# A nanobody against a bacterial head-tail adaptor protein

Target, a bacterial head-tail adaptor protein or one domain of it: MYYLRPGNLYKDFVIEPLMAEKSTTGRAATKYDTESRQLLRGVLSDASPEVIERFSQNAHPVTHQIVQRGKPKAKDGDRLILENRAYYVEGVDPLGNLGLYTLYYVQQREDTHNGN

Starting nanobody: QVQLVESGGGLVQAGGSLRLSCAASGLTLSKVISGWFRQAPGKEREFVAAILPTGVKLYADSVKGRFTISRDNSKNTQYLQMNSLKPEDTAVYYCAATRILGEFEPEDFDYWGQGTQVTVSS

The site spans several target strands and neighboring loops. The binder's CDR2 lies against Val43, Val67, Leu95, Tyr101 and Leu103. Its CDR3 meets Arg41, Arg69, Tyr101 and the loop carrying Leu9 and Tyr10, and its framework Phe47 also rests on target Leu9.

All structures and effects here come from computation, not from experiment. Numbering is sequential along each chain, with no antibody scheme. Substitutions are in the binder, and each variant is compared with the parent, the best design up to that point.

## CDR3 at the arginines and the Leu9 loop

E103R has a strongly negative predicted effect. In the parent, binder Glu103 forms salt bridges with target Arg41 and Arg69 and packs against Tyr10. The variant has no reliable docked structure, probably because it sets a positive charge against those arginines.

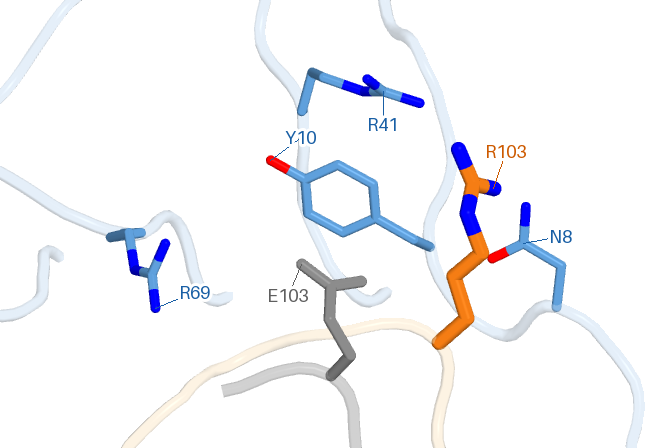
E103R near target Tyr10, Arg41 and Arg69, with the old side chain gray, the new one orange and target residues blue. Throughout, dashed lines are the polar contacts of just the one model drawn; a bond that most other predictions lack is treated as absent in the text.

With F104R, predicted affinity falls sharply. Binder Phe104 lies against target Leu9 and Tyr10, whereas the arginine variant cannot be placed with confidence. This greasy patch likely suits an aromatic ring better than a charged group that is costly to strip of water.

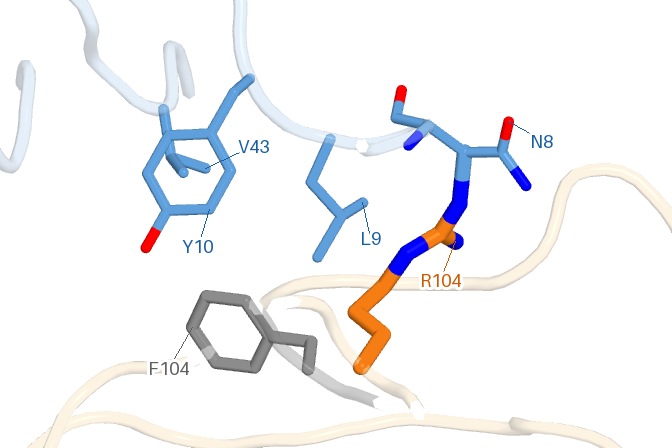
F104R with target Asn8, Leu9, Tyr10 and Val43.

The pair L58I and E103I ranks far lower, and its binding mode is uncertain. Binder Leu58 packs on target Val43, and isoleucine keeps that nonpolar character. At 103, isoleucine cannot form the salt bridges, which makes it the likelier cause, though this variant does not separate the two.

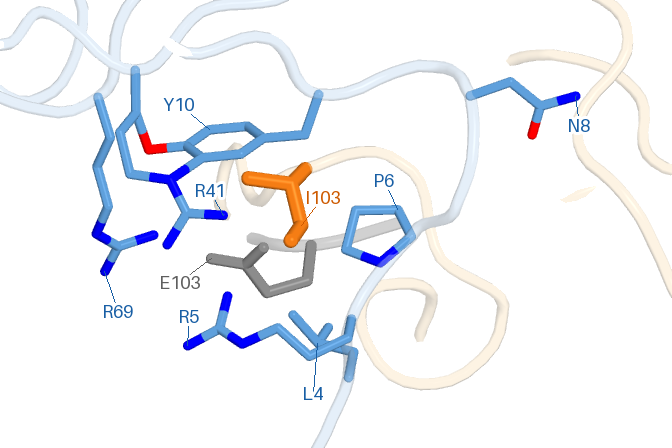
E103I with target residues including Tyr10, Arg41 and Arg69.

## CDR2 across the strands

L58I alone ranks higher and becomes the parent. Binder Ile58 packs on target Val43 just as leucine does, so the contacts do not explain the gain; its branched shape may simply fit better. The result points to E103I as the harmful half of the preceding pair.

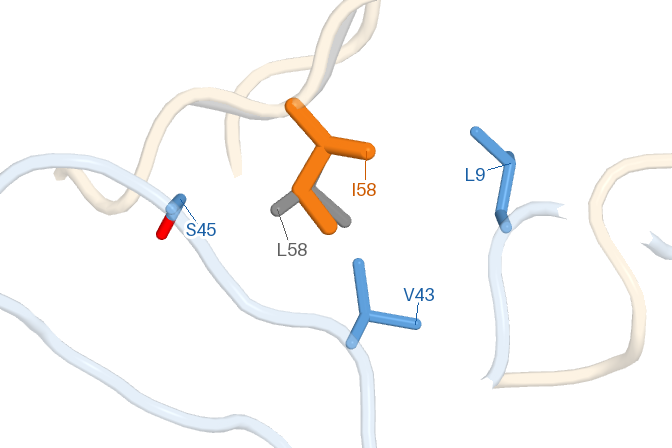
L58I with target Leu9, Val43 and Ser45.

Predicted binding is stronger with T54V and V56H, and both are carried forward. Binder Val54 keeps threonine's contact with target Leu95. His56 keeps valine's contact with target Leu103, and also packs against Gln65 and hydrogen-bonds to it. Binder Pro53 gains a contact with target Tyr101, while Leu52 loses target Val67. A ring that can both pack and hydrogen-bond seems suited to this mixed surface, but neither substitution is tested alone.

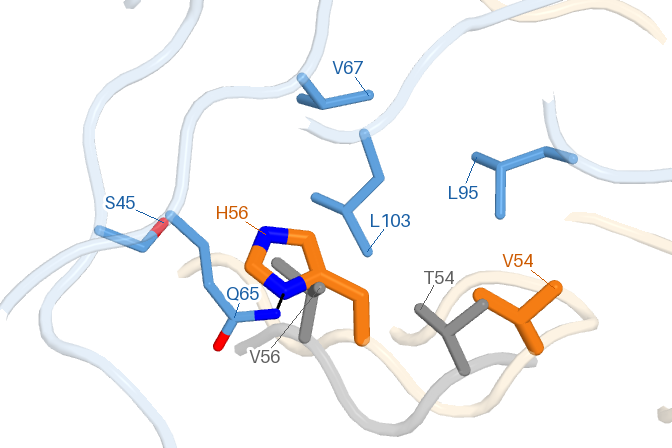
V56H and T54V with target Gln65, Val67, Leu95 and Leu103.

P53R makes predicted binding much weaker. Binder Pro53 sits against target Tyr101, but arginine only grazes that ring and Leu98, and the nanobody shifts on the target. The long, positive side chain apparently does not fit here.

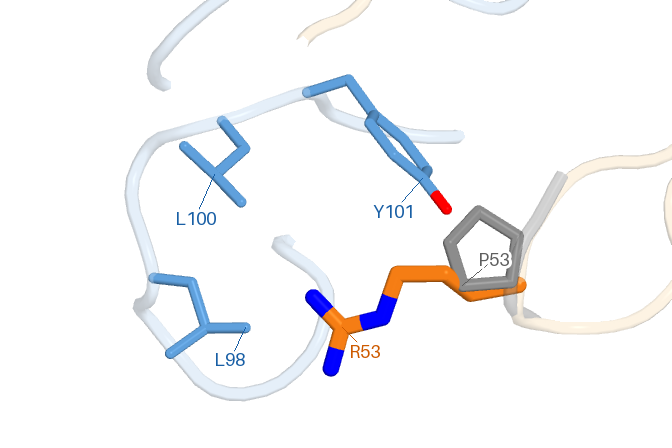
P53R with target Leu98, Leu100 and Tyr101.

## Side chains and backbone in CDR2 and CDR3

Together, R99Y and G102M lower predicted affinity greatly, leaving no dependable model of the complex. In the parent, binder Arg99 only brushes target Leu100, and Gly102 makes a backbone hydrogen bond to target Tyr10. Glycine may allow a turn or close approach that methionine cannot, although Tyr99 could also contribute.

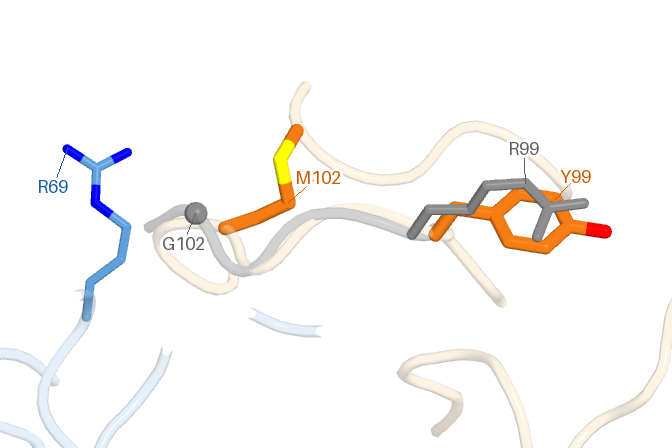
G102M and R99Y with target Arg69.

For I58Y, the predicted effect is strongly negative. In the current parent, binder Ile58 lightly touches target Leu9, Val43, Ser45 and Val67. With tyrosine the docking is uncertain, suggesting that this space is too small for the ring even though the contacts are light.

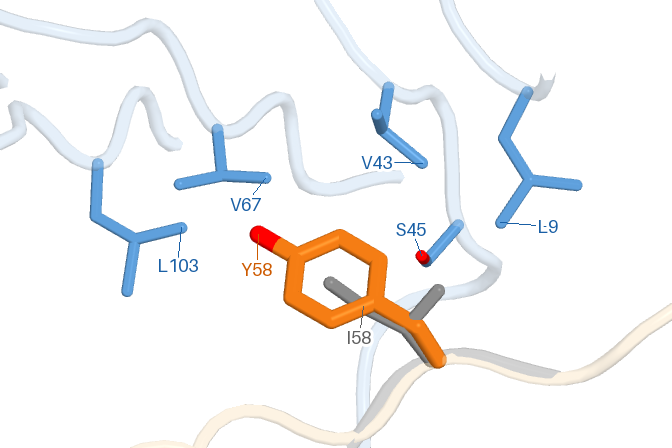
I58Y, laid onto the parent's pose, with target Leu9, Val43, Ser45 and Val67.

A variant carrying H56Y and G102D ranks far below the parent and has no trustworthy placement. It replaces both binder His56, which bonds to target Gln65 and packs on Leu103, and Gly102, whose backbone bonds to target Tyr10. Added bulk at either position could be responsible.

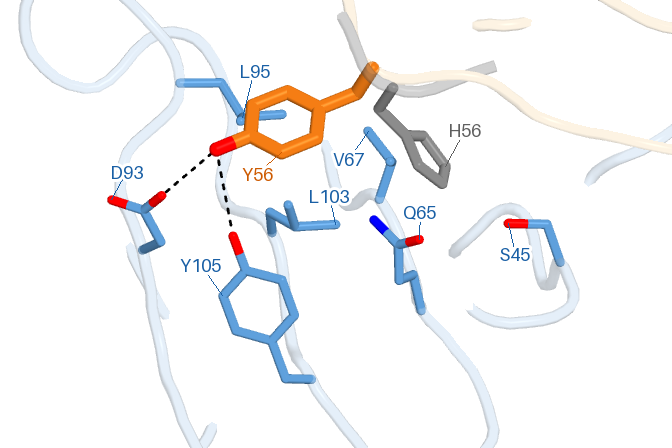
H56Y with target residues including Gln65, Val67 and Leu103.

Predicted affinity falls steeply with I58L and G102Q. Binder Leu58 packs on target Val43 and Val67, and Gln102 keeps the backbone bond to target Tyr10. However, neighboring binder Leu101 loses its backbone bond to target Arg69. A side chain at 102 may distort CDR3, though the return to leucine could share in the loss.

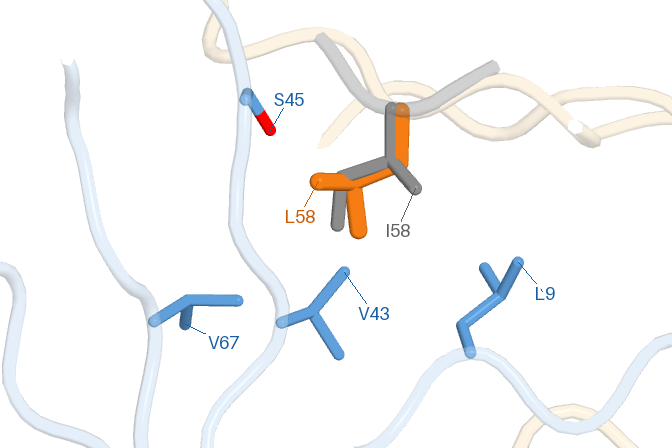
I58L with target Leu9, Val43, Ser45 and Val67.

L52W with K57Q gives much weaker predicted binding and no convincing docked arrangement. In the parent, binder Leu52 packs on target Tyr101, while Lys57 hardly reaches target Ser45. Crowding by tryptophan is plausible, but it is not isolated from the change at 57.

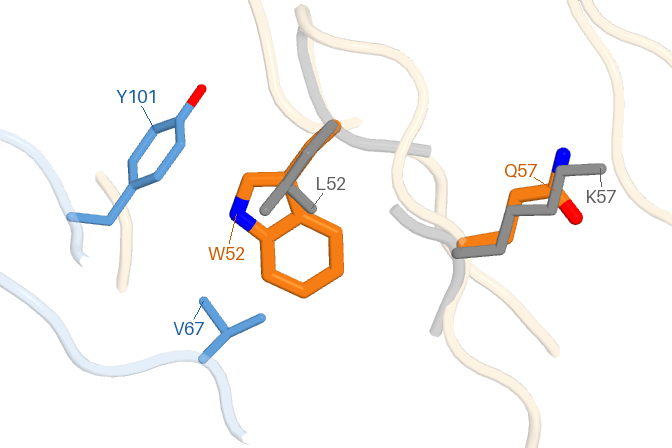
L52W and K57Q with target Val67 and Tyr101.

## CDR2 between Gln65 and Tyr101

The combination of H56T and I58M ranks lower. Binder Thr56 still hydrogen-bonds to target Gln65 but lacks histidine's packing on Gln65 and Leu103, while Met58 packs on target Val43. Binder Leu52 regains target Val67, the Lys57 backbone bonds to target Ser45, and Pro53 loses target Tyr101. The hydrogen bond at 56 may be insufficient without the packing, though methionine may also matter.

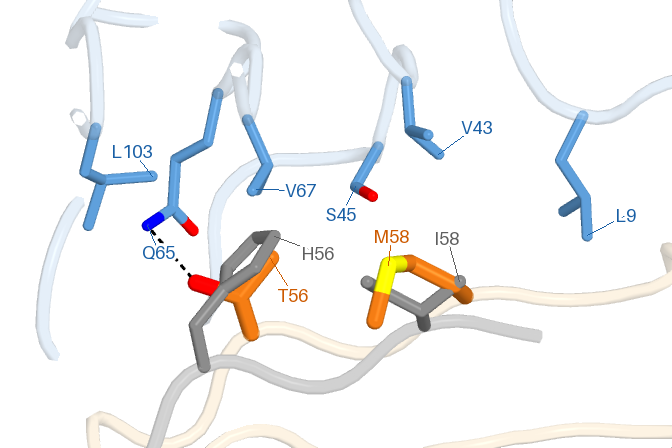
H56T and I58M with target Val43, Ser45, Gln65 and Leu103.

Restoring the starting residues with H56V and I58L has a negative predicted effect. Binder Val56 packs on target Leu103 but loses Gln65, and Leu58 packs on target Val43. Binder Pro53 again loses target Tyr101. Contacts gained by binder Leu52 with target Val67, and by Glu105 through a salt bridge to target Arg5, evidently do not compensate. The result fits a preference for histidine and isoleucine, without apportioning it.

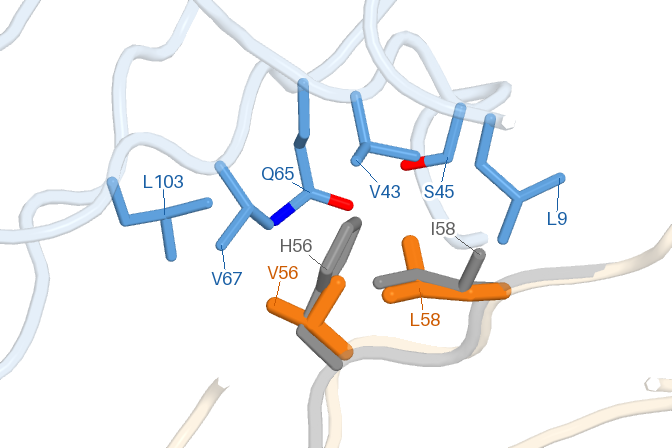
H56V and I58L with target Val43, Gln65, Val67 and Leu103.

With P53D and K57T, predicted affinity rises, and this variant becomes the parent. Binder Asp53 retains proline's packing on target Tyr101 and adds hydrogen bonds to that tyrosine and to the backbone of Asn97. Thr57, like lysine, only skims target Ser45. Binder Leu52 and His56 gain contact with target Val67, and the Arg99 backbone bonds to target Asn97, while Val54 loses target Leu95. A short hydrogen-bond acceptor at 53 offers a likely explanation, but Thr57 may contribute too.

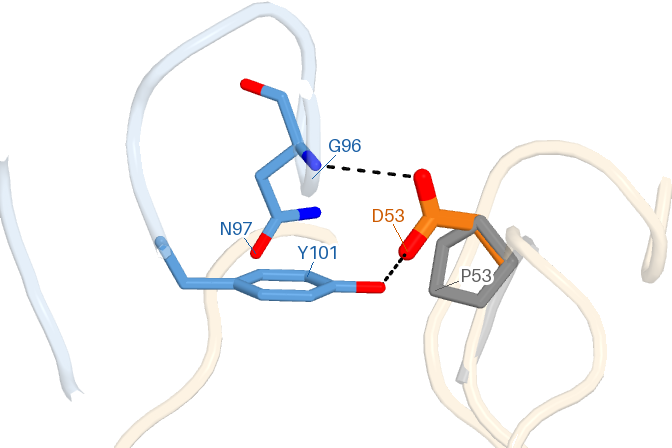
P53D with target Gly96, Asn97 and Tyr101.

## The flanks of CDR3

R99K leaves predicted binding essentially unchanged, so the parent keeps arginine. Binder Lys99 makes the same backbone hydrogen bond to target Asn97, consistent with a contact that does not use the side chain. Binder Phe104 loses a contact with target Val43, at no evident cost.

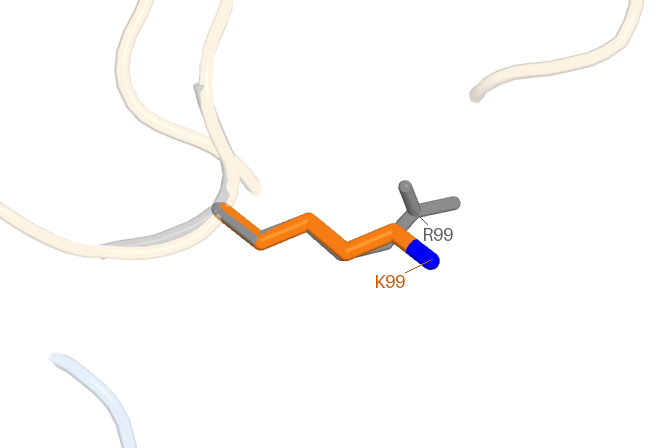
R99K, with no target residue close enough to be drawn.

Pairing R99K with E107Y has a large negative predicted effect, and the complex is no longer modelled with confidence. Since R99K alone is neutral, the loss points to E107Y, at least in this combination. Binder Glu107 has no consistent target contact, so the contacts give no explanation; it may help shape CDR3.

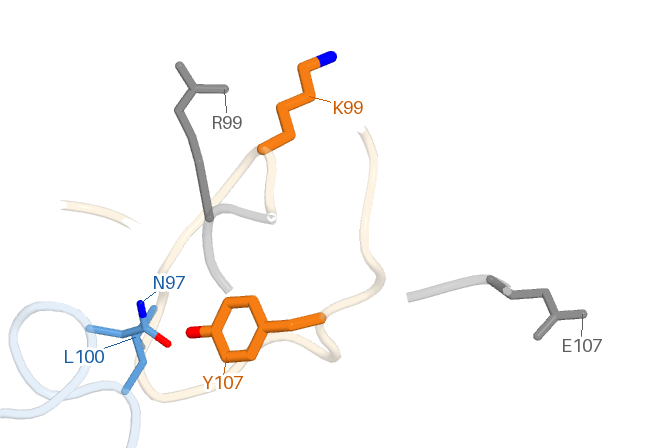
E107Y and R99K, laid onto the parent's pose, with target Asn97 and Leu100.

## What the target wants from a binder

The best design carries P53D, T54V, V56H, K57T and L58I, all in CDR2. It ranks far higher than the start, and its interface is predicted with confidence.

Final nanobody: QVQLVESGGGLVQAGGSLRLSCAASGLTLSKVISGWFRQAPGKEREFVAAILDVGHTIYADSVKGRFTISRDNSKNTQYLQMNSLKPEDTAVYYCAATRILGEFEPEDFDYWGQGTQVTVSS

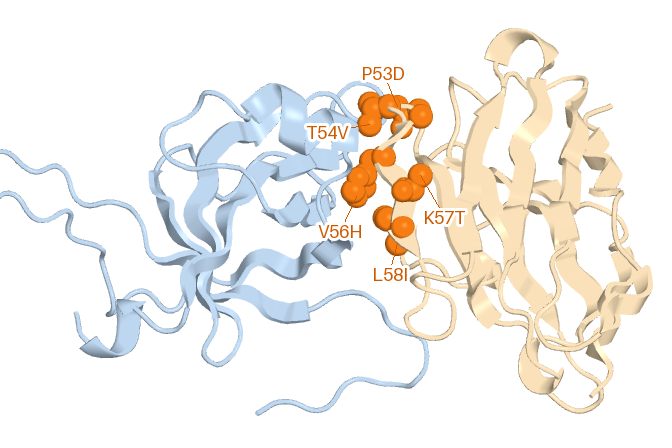
The final complex, with the target pale blue, the binder pale orange and side chains that differ from the start as orange spheres.

In CDR3, the predictions favor an acid at binder position 103, facing target Arg41 and Arg69, and a nonpolar ring at 104, over target Leu9, Tyr10 and Val43. They also favor keeping Gly102, beside the backbone bonds to target Tyr10, Arg69 and Asn97. Every variant replacing that glycine ranks far lower, although each carries another substitution.

In CDR2, they favor a close fit with well-placed polar groups: leucine at 52 against target Val67 and Tyr101, aspartate at 53 toward Asn97 and Tyr101, histidine at 56 between Gln65 and Leu103, and isoleucine at 58 on Val43. Of these preferences, only isoleucine's gain is shown by a substitution made alone.

The predictions argue against arginine at binder positions 53, 103 and 104, against tyrosine at 58 and, less certainly, against larger rings at 52 and 56. Glu107 is also best kept, even though it makes no steady contact with the target.